# Reading a Helix-Led Interface on a ParB/Sulfiredoxin Domain

The target is a ParB/Sulfiredoxin domain-containing protein from Actinomycetota.

Target sequence: MAVKWLDDPEDHDYDAAADYLSMLAEEATVTATVNALKSAKPVYREAKDILRAARLALLPPDNPHVRSDVNKIGHGKKLSPILLVRGTPADALQIADGYHRVCASYLTDEDTAIPCRLVSWVPKA

Starting binder, a 65-residue minibinder: SKKLKRKGRVIHTEDGKIVIEIFNVYRDDDGEIYEVIDFVRTYPAKDYTEAEILQLLRQGYLEVS

Co-folded model of the target and the binder:
């Protein structure tokens, strides 16, 4: 079963990313970084590489949110692209939105190329 | 009521524990702000550095998002 992806993230994906990033940075930095995500071109990464770079566990299929995404994949529904923010090389990659979708994609096909929007943190001027 | 955002916080308790909470923030029809907890997990504070506490918060948020 091939995982299907939307061409672009939806508005609520950016809102979720802002909520997550607000735990790590001030509002001005979060706003600038989310705006950069909206302008970023797609890049493609495999789920295993995303999880390893983010230093995050693969969530199991009995997680309710992962199960929901696995069910979407099984019904041929499209998933939103993943929103990623990188820091310094010493920092873990931030999955600002889409962790469960990454896990669901991995569980379906660990070599699937996942469309992402990937930016560095954007400081306010 | 309207959901405004999801947030996380770290609470240090008097008995030496850390509580990680992930919650949604709402505004009711009267304009009052209230919170609804989505995730709560408690840890012995003595077992974690500040960097590790941030990772616990991050992991908690991602588990419910």
């Amino acid at each position: 079963m091939a995982v299907k992806w939307l061409d672009d993230p939806e508005d609520h994906d950016y809102d979720a990313a802002a909520d997550y990033l607000s735990m790590l940075a001030e509002e001005a930095t979060v706003t600038a970084t989310v705006n950069a995500l909206k302008s970023a071109k797609p890049v493609y990464r495999e789920a295993k590489d995303i999880l390893r770079a983010a230093r995050l566990a693969l969530l199991p299929p009995d997680n309710p949110h992962v199960r929901s995404d696995v069910n979407k994949i099984g019904h041929g529904k499209k998933l939103s692209p993943i929103l990623l923010v990188r820091g310094t090389p010493a920092d873990a990659l931030q999955i600002a939105d889409g962790y469960h979708r990454v896990c669901a994609s991995y569980l379906t096909d660990e070599d699937t190329a996942i469309p992402c929007r990937l930016v560095s943190w954007v400081p306010k001027a | 009521s309207k959901k405004l955002k999801r947030k996380g916080r770290v609470i240090h308790t008097e008995d030496g524990k850390i509580v990680i909470e992930i919650f949604n923030v709402y505004r009711d029809d009267d304009g009052e702000i209230y919170e609804v907890i989505d995730f709560v997990r408690t840890y012995p504070a003595k077992d974690y550095t500040e960097a590790e506490i941030l990772q616990l918060l991050r992991q908690g948020y991602l588990e419910v998002s």

No laboratory measurement stands behind these notes: the structures and the binding outcomes are all computed predictions.

## The binder's helix and the strands beside it

The first variant makes two swaps on the binder's helix, R58N/L62K. Scored R58N/L62K. Verdict: a large predicted loss, so the starting design remains the baseline. In that baseline, the side chain of binder Arg58 hydrogen-bonds to the target's Tyr20 and to the backbone of its Ala54 and Leu93, and it packs on Tyr20, Leu56 and Gln94. Binder Leu62 packs on the target's Tyr20, Leu56 and Tyr99, while its backbone hydrogen-bonds to His100. The model finds no dependable placement for the variant, so no new contacts can be read. A likely reason is that L62K puts a charge where a greasy side chain had been packing.

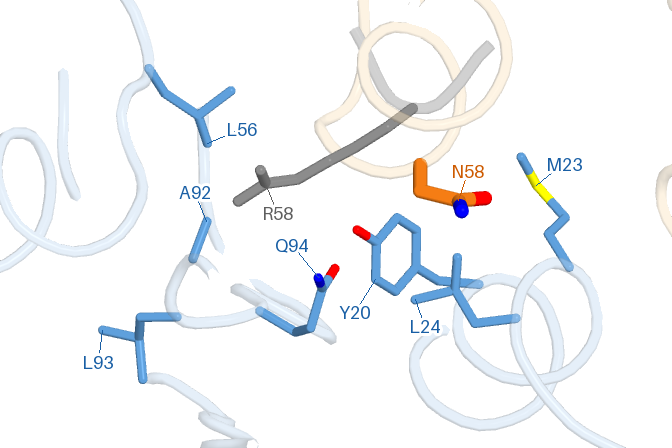
Close-up of R58N laid onto the earlier design's pose, with the old side chain in gray, the new one in orange and target residues including Tyr20, Leu56 and Gln94 in blue. Throughout, dashed lines are the polar contacts of just the one model drawn; the discussion ignores those that don't recur across predictions.

The next variant is N24D/G60F, one swap on the binder's second strand and one on its helix. The effect of N24D/G60F on binding is predicted to be strongly positive, and both swaps are carried into the new baseline. Neither position has a steady contact with the target, before or after. What changes is nearby: binder Glu63 now packs on the target's Leu59, and its backbone adds a hydrogen bond to Asn63. Glycine is flexible, so replacing it may steady the helix, but that is an inference, and the contacts don't show which swap matters.

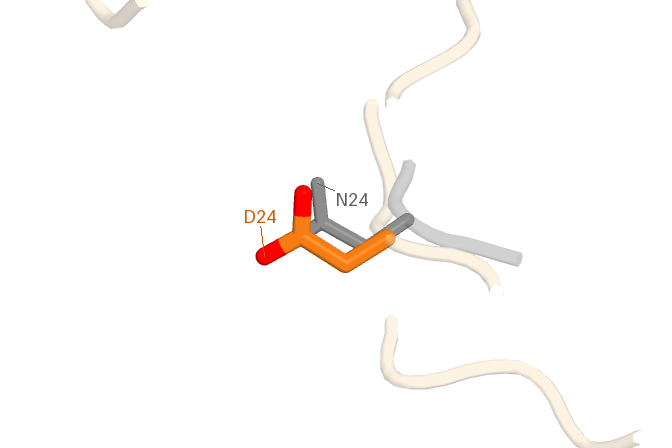
Close-up of N24D, where no target residue is close enough to be drawn.

Four swaps follow: H12R on strand 1, I18L on strand 2, F39A on strand 3 and Y61F on the helix. The H12R/I18L/F39A/Y61F mutation boosts predicted affinity for the target, a plain gain, and all four swaps join the baseline. Only position 61 touches the target. Tyr61 packed on the target's Tyr20 and Met23; Phe61 packs on both and on Asp19 as well. Binder Leu54 also begins to pack on the target's Leu24, while Arg58 gives up its hydrogen bond to the backbone of Leu93. Phe61 is the less polar side chain, which may suit Met23, but no swap here is tested alone.

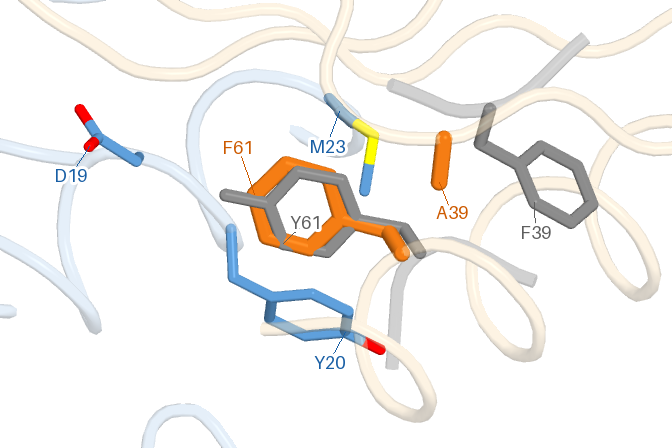
Close-up of Y61F and F39A with the target's Asp19, Tyr20 and Met23.

## The first strand and the two ends of the helix

This variant combines R6H and G8W on strand 1 with L57W on the helix and S65L in the closing loop. Grafting R6H/G8W/L57W/S65L onto the baseline greatly loosens its predicted grip on the target, and the baseline stands. Arg6 had packed on the target's Asp19 and hydrogen-bonded to it through its backbone. Leu57 had packed on Met23, Gly8 had lain lightly against Met23, and Ser65 had made slight contact with His100. The model no longer settles on a binding pose. Two bulky tryptophans replacing smaller residues near Met23 may be too much to fit, though the four swaps can't be separated.

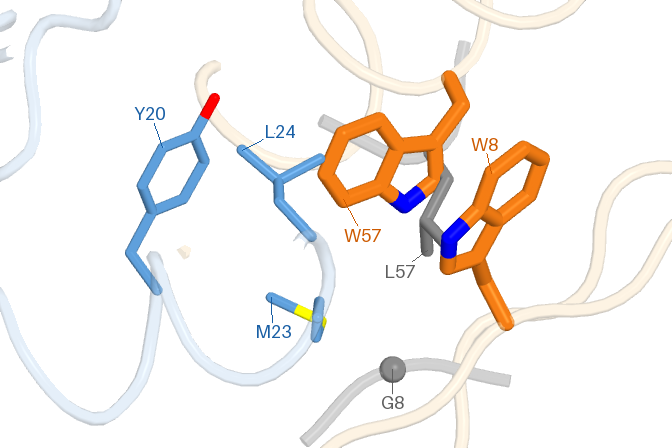
Close-up of L57W and G8W with the target's Tyr20, Met23 and Leu24.

Next come four swaps along the helix, Q59D/F61K/L62F/E63H. Applied to the baseline, they are expected to disfavor binding strongly, and none is kept. Gln59 had packed on the target's Leu56, Phe61 on Asp19, Tyr20 and Met23, and Leu62 on Tyr20, Leu56 and Tyr99. Glu63 had packed on Leu59, with its backbone hydrogen-bonded to Asn63 and His100. The variant's own contacts can't be read with any confidence. F61K is a plausible culprit, since it trades an aromatic ring beside Met23 for a charge.

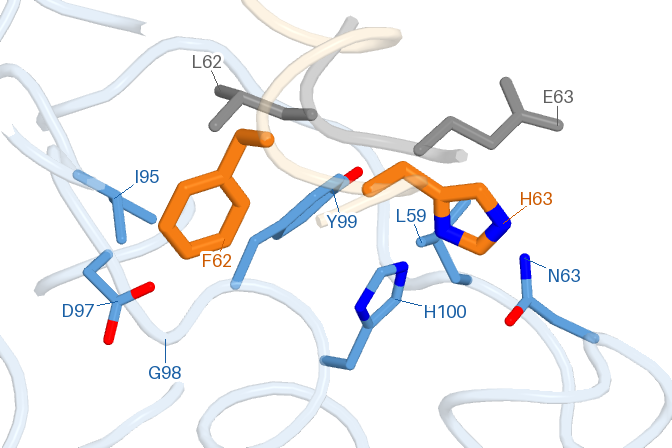
Close-up of E63H and L62F laid onto the earlier design's pose, with target residues including Leu59, Asn63, Tyr99 and His100.

The following variant swaps strand residue Arg6 and three helix residues: R6Y/L54F/R58W/E63D. Scored R6Y/L54F/R58W/E63D. Verdict: a large predicted loss; the baseline is unchanged. Arg58 now hydrogen-bonds through its side chain to the target's Tyr20, Gln94 and the backbone of Ala54, and packs on Tyr20. Leu54 packs on Leu24, while Arg6 and Glu63 hold the contacts already described. The prediction gives the new side chains no reliable position. Tryptophan is aromatic, but it has far less capacity for hydrogen bonding than arginine, which may be part of the cost.

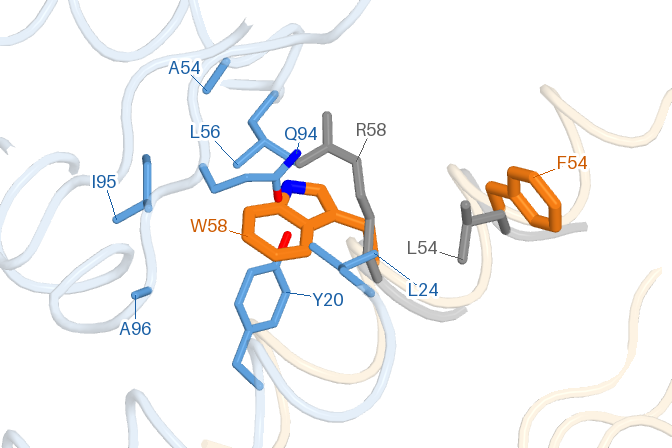
Close-up of R58W and L54F laid onto the earlier design's pose, with target residues including Tyr20, Leu24, Ala54 and Gln94.

## The contacts around Met23 and Leu24

Here the swaps are L54E, Q55R, L57N and Q59M, all on the helix. The effect of L54E/Q55R/L57N/Q59M on binding is predicted to be strongly negative, and the baseline holds. Leu54 had packed on the target's Leu24, Leu57 on Met23 and Gln59 on Leu56, with Gln55 only grazing Arg55. The modelled complex loses its definite arrangement. Two of the swaps put a charged or polar group where leucine had met a hydrophobic target residue, a likely source of trouble.

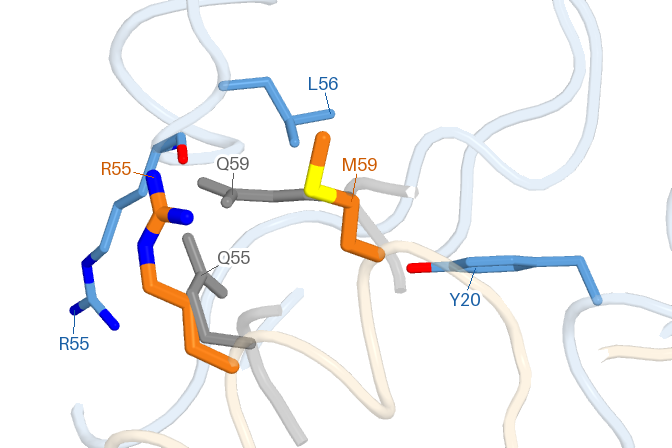
Close-up of Q59M and Q55R laid onto the earlier design's pose, with the target's Tyr20, Arg55 and Leu56.

Another helix variant is L57E/R58D/F61M/E63D. The L57E/R58D/F61M/E63D mutation severely compromises predicted affinity for the target, so the baseline carries on. The swaps fall on the residue facing Met23 (Leu57), the hydrogen-bonding arginine (Arg58), the ring on Asp19, Tyr20 and Met23 (Phe61), and the neighbor of Leu59 (Glu63). No trustworthy pose replaces them. R58D reverses a charge and shortens the side chain, so the arginine's hydrogen bonds are probably hard to recover.

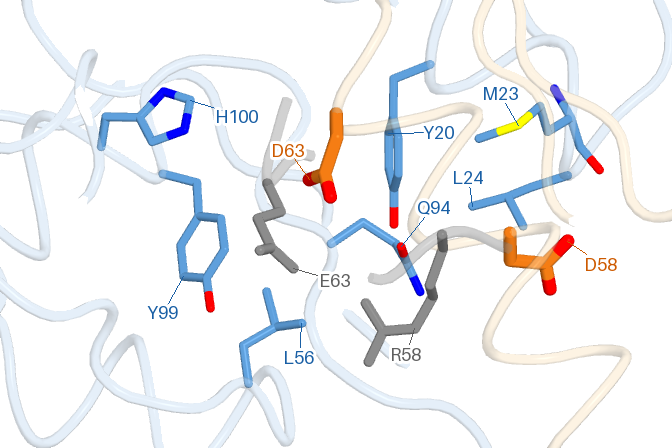
Close-up of R58D and E63D laid onto the earlier design's pose, with target residues including Tyr20, Met23, Gln94 and His100.

The next variant is K5R/R12H/L18I/F61Y, with two swaps on strand 1, one on strand 2 and one on the helix. Grafting K5R/R12H/L18I/F61Y onto the baseline leaves its predicted grip on the target about the same, and the baseline is retained. Position 5 stays positively charged and still only brushes the target's Asp19; positions 12 and 18 have no steady contact either way. Tyr61 keeps Tyr20 and Met23 but drops Asp19, and Leu54 stops packing on Leu24. Tyrosine and phenylalanine share an aromatic ring, which may be why either is tolerated. Three of these swaps undo earlier ones, so F39A may have mattered in that earlier gain, unless K5R is compensating.

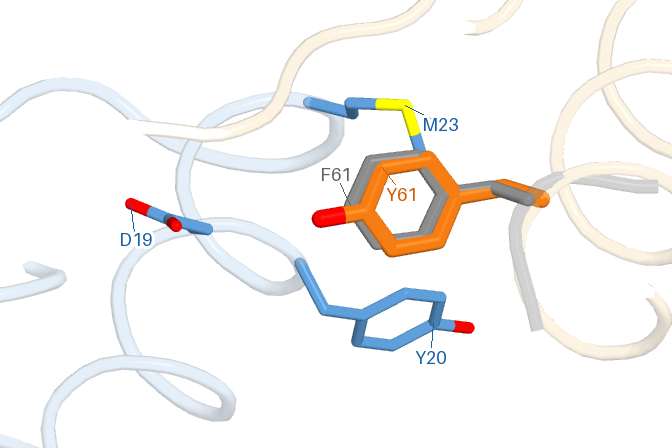
Close-up of F61Y with the target's Asp19, Tyr20 and Met23.

## From Leu24 across to His100

This variant has just two helix swaps, L54I/R58I. Applied to the baseline, L54I/R58I is expected to disfavor binding, a plain loss, and the baseline stays. Ile54 has no steady contact where Leu54 packed on the target's Leu24. Ile58 packs on Tyr20, Met23 and Leu24, but the arginine's hydrogen bonds to Tyr20, Gln94 and the backbone of Ala54 are gone. Glu63 also stops packing on Leu59. Isoleucine can't hydrogen-bond through its side chain, so the added greasy contact seems not to repay what is lost.

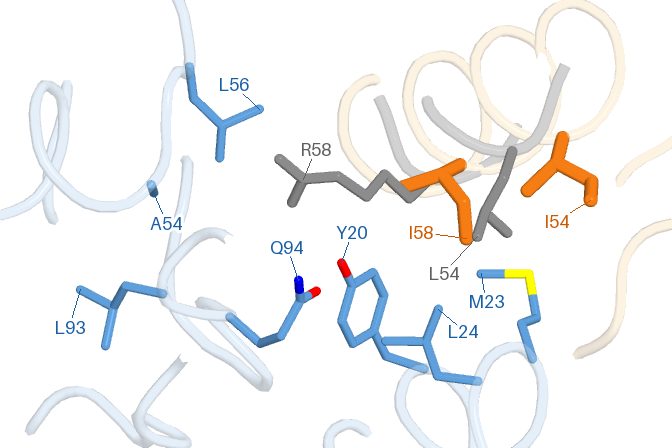
Close-up of R58I and L54I with target residues including Tyr20, Met23, Leu24 and Gln94.

Now K5L on strand 1 joins L54Y, L57M and E63S on the helix. Scored K5L/L54Y/L57M/E63S. Verdict: a large predicted loss, with no change of baseline. Lys5 had touched the target's Asp19 lightly, Leu54 and Leu57 had packed on Leu24 and Met23, and Glu63 had packed on Leu59 with backbone hydrogen bonds to Asn63 and His100. The new contacts are too uncertain to interpret. K5L removes a positive charge near an acidic residue, one possible contributor among four.

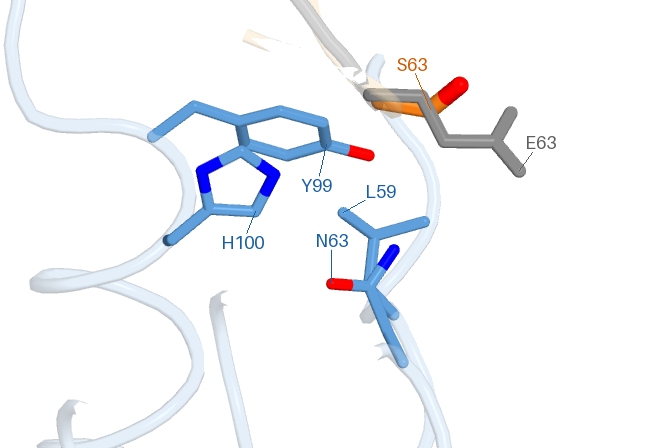
Close-up of E63S with the target's Leu59, Asn63, Tyr99 and His100.

The variant R6L/Q59V/L62F/S65A spans strand 1, the helix and the closing loop. The effect of R6L/Q59V/L62F/S65A on binding is predicted to be strongly negative, and the baseline remains. The swaps touch Arg6 at the target's Asp19, Gln59 at Leu56, Leu62 among Tyr20, Leu56 and Tyr99, and Ser65 beside His100. Once more the pose is unresolved. R6L gives up a positive charge beside Asp19, while L62F asks for room for a larger side chain; either could hurt.

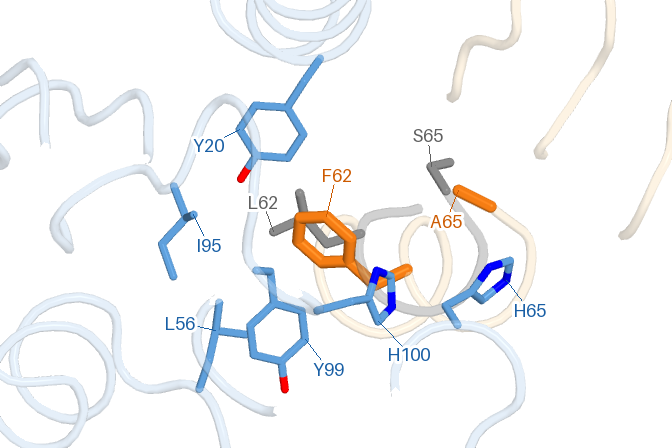
Close-up of L62F and S65A with target residues including Tyr20, Leu56, Tyr99 and His100.

Next is R58T/Q59R/E63Y/S65N, three helix swaps and one in the loop. The R58T/Q59R/E63Y/S65N mutation compromises predicted affinity for the target, a plain loss, and the baseline is kept. Thr58 packs on the target's Tyr20, Met23 and Leu24 without the arginine's hydrogen bonds. Arg59 still packs on Leu56 and gains a hydrogen bond to the backbone of Arg55. Tyr63 keeps Leu59 and the backbone bond to His100 but loses the one to Asn63, and Asn65 makes only light contact with Ala16 and His100. The new bond at 59 apparently doesn't make up for the others.

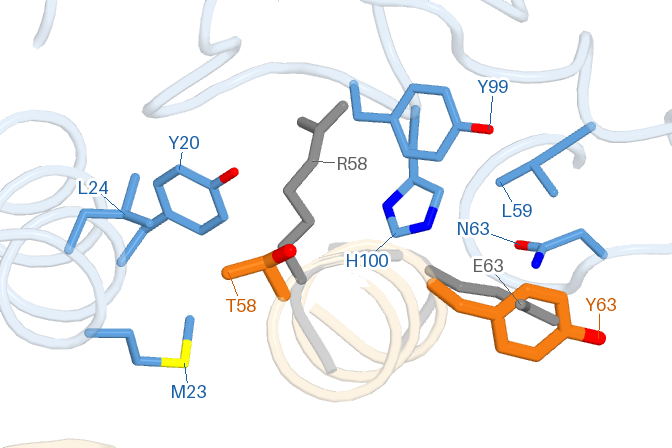
Close-up of R58T and E63Y with target residues including Tyr20, Met23, Leu59 and His100.

## Between Asp19 and Leu59

Four neighboring helix positions change in R58Q/F61L/L62F/E63Q. Grafting R58Q/F61L/L62F/E63Q onto the baseline greatly loosens its predicted grip on the target, so nothing is carried forward. These positions supply the hydrogen bonds to the target's Tyr20 and Gln94, the packing on Met23 and Tyr99, and the contacts with Leu59 and Asn63. The model can't place the altered helix confidently. Glutamine is polar like arginine, but shorter and uncharged, so polarity alone may not be enough at 58.

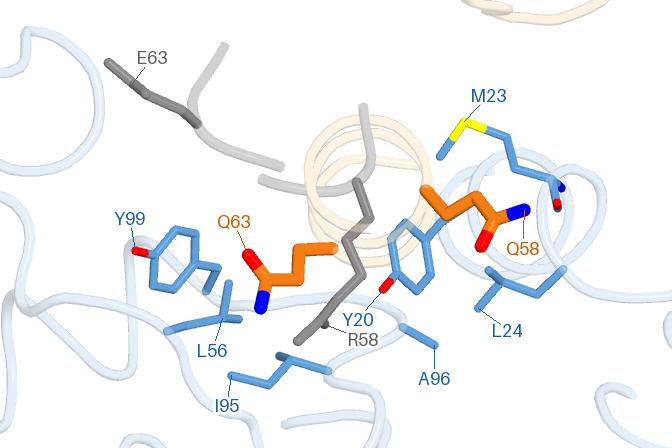
Close-up of E63Q and R58Q laid onto the earlier design's pose, with target residues including Tyr20, Met23, Leu56 and Tyr99.

G8S on strand 1 is combined with R58E, Q59Y and F61Y on the helix. Applied to the baseline, G8S/R58E/Q59Y/F61Y is expected to disfavor binding strongly, and the baseline persists. This time contacts can be read. Glu58 merely grazes the target's Met23 and Leu24, Tyr59 only skims Leu56, and Ser8 loses its slight touch on Met23. Tyr61 retains Tyr20 and Met23. Packing of Leu54 on Leu24 and of Glu63 on Leu59 disappears. F61Y was tolerated in earlier company, so suspicion shifts to the other swaps, with the charge reversal at 58 a strong candidate.

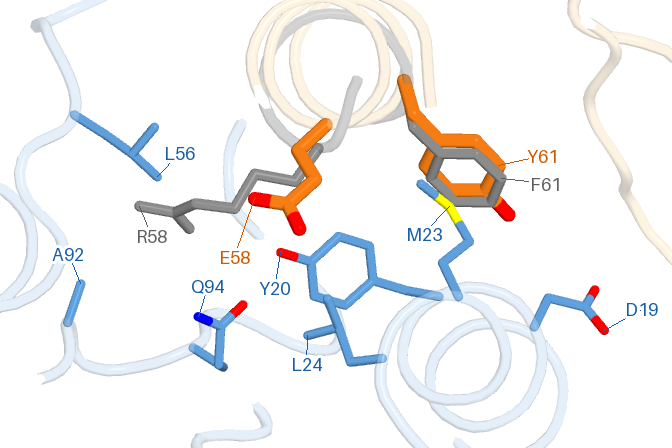
Close-up of R58E and F61Y with target residues including Asp19, Tyr20, Met23 and Leu24.

The variant K5Y/L54V/R58E/E63D pairs one strand swap with three on the helix. Scored K5Y/L54V/R58E/E63D. Verdict: a large predicted loss, and the baseline stands. The swaps replace Lys5 near the target's Asp19, Leu54 on Leu24, Arg58 at Tyr20, Gln94 and Ala54, and Glu63 by Leu59. No firm pose emerges. Arginine's positive charge again becomes negative, which fits the earlier result with R58E, though other swaps accompany it both times.

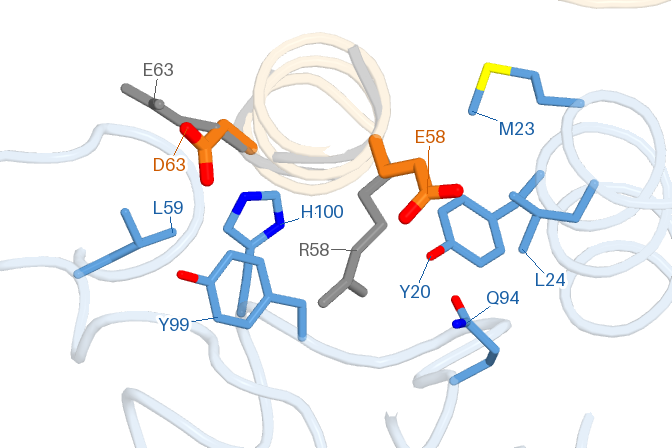
Close-up of E63D and R58E laid onto the earlier design's pose, with target residues including Tyr20, Leu24, Leu59 and Gln94.

The variant F61L/E63N makes two helix swaps. The effect of F61L/E63N on binding is predicted to be strongly negative, and the baseline is unchanged. Phe61 had packed on the target's Asp19, Tyr20 and Met23; Glu63 had packed on Leu59, with backbone bonds to Asn63 and His100. The variant has no well-defined pose. Leucine is greasy but has no aromatic ring, so hydrophobicity alone may not satisfy position 61, although E63N could share the blame.

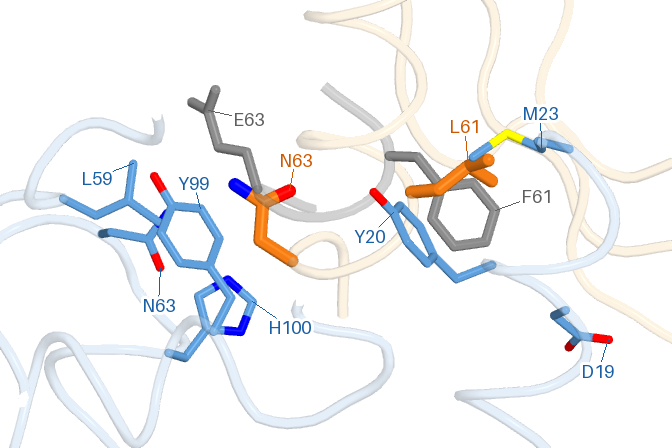
Close-up of F61L and E63N laid onto the earlier design's pose, with target residues including Asp19, Tyr20, Met23 and Leu59.

## The whole interface

The best design overall is the baseline built from N24D/G60F and then H12R/I18L/F39A/Y61F, predicted to bind far better than the start.

Final binder: SKKLKRKGRVIRTEDGKLVIEIFDVYRDDDGEIYEVIDAVRTYPAKDYTEAEILQLLRQFFLEVS

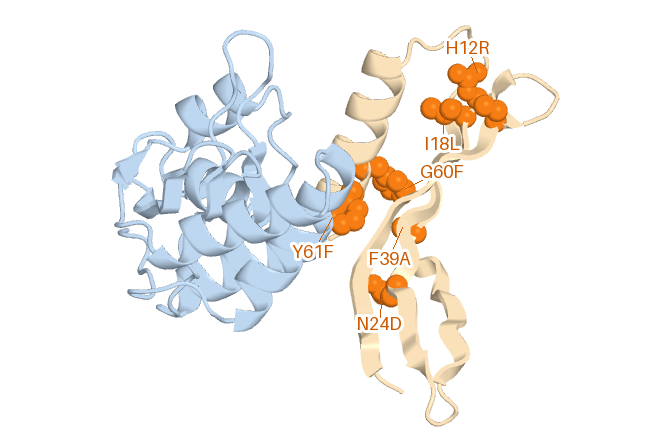
The whole final complex, with the target in pale blue, the binder in pale orange and the side chains that differ from the start as orange spheres.

## What this target wants from a binder

The predictions favor a helix that presents leucine at 54, 57 and 62, facing the target's Leu24, Met23 and the Tyr20/Leu56/Tyr99 group. Every replacement tried at these positions sits in a losing variant, including the conservative L54I and L57M, but always with other swaps alongside.

Position 58 favors arginine, long, positively charged and able to hydrogen-bond to Tyr20, Gln94 and the backbone of Ala54. Polar, greasy, aromatic and acidic replacements all appear in losing variants; the isoleucine and threonine versions lose less heavily. Position 61 favors an aromatic ring: phenylalanine and tyrosine both serve, while lysine, methionine and leucine appear only in large losses.

Glu63 is best left alone, though its backbone makes the hydrogen bonds, so the need for its acidic side chain is unproven. Gln59 on Leu56 and Arg6 beside Asp19 are also worth keeping, on less certain evidence. At position 5, a positive charge is the safer choice.

Avoid acidic groups at 58, charged or polar groups at the leucine positions, and extra bulk at 57 and 62. Finally, look beyond direct contacts: both predicted gains include swaps that never touch the target, and the contacts alone don't fully explain them.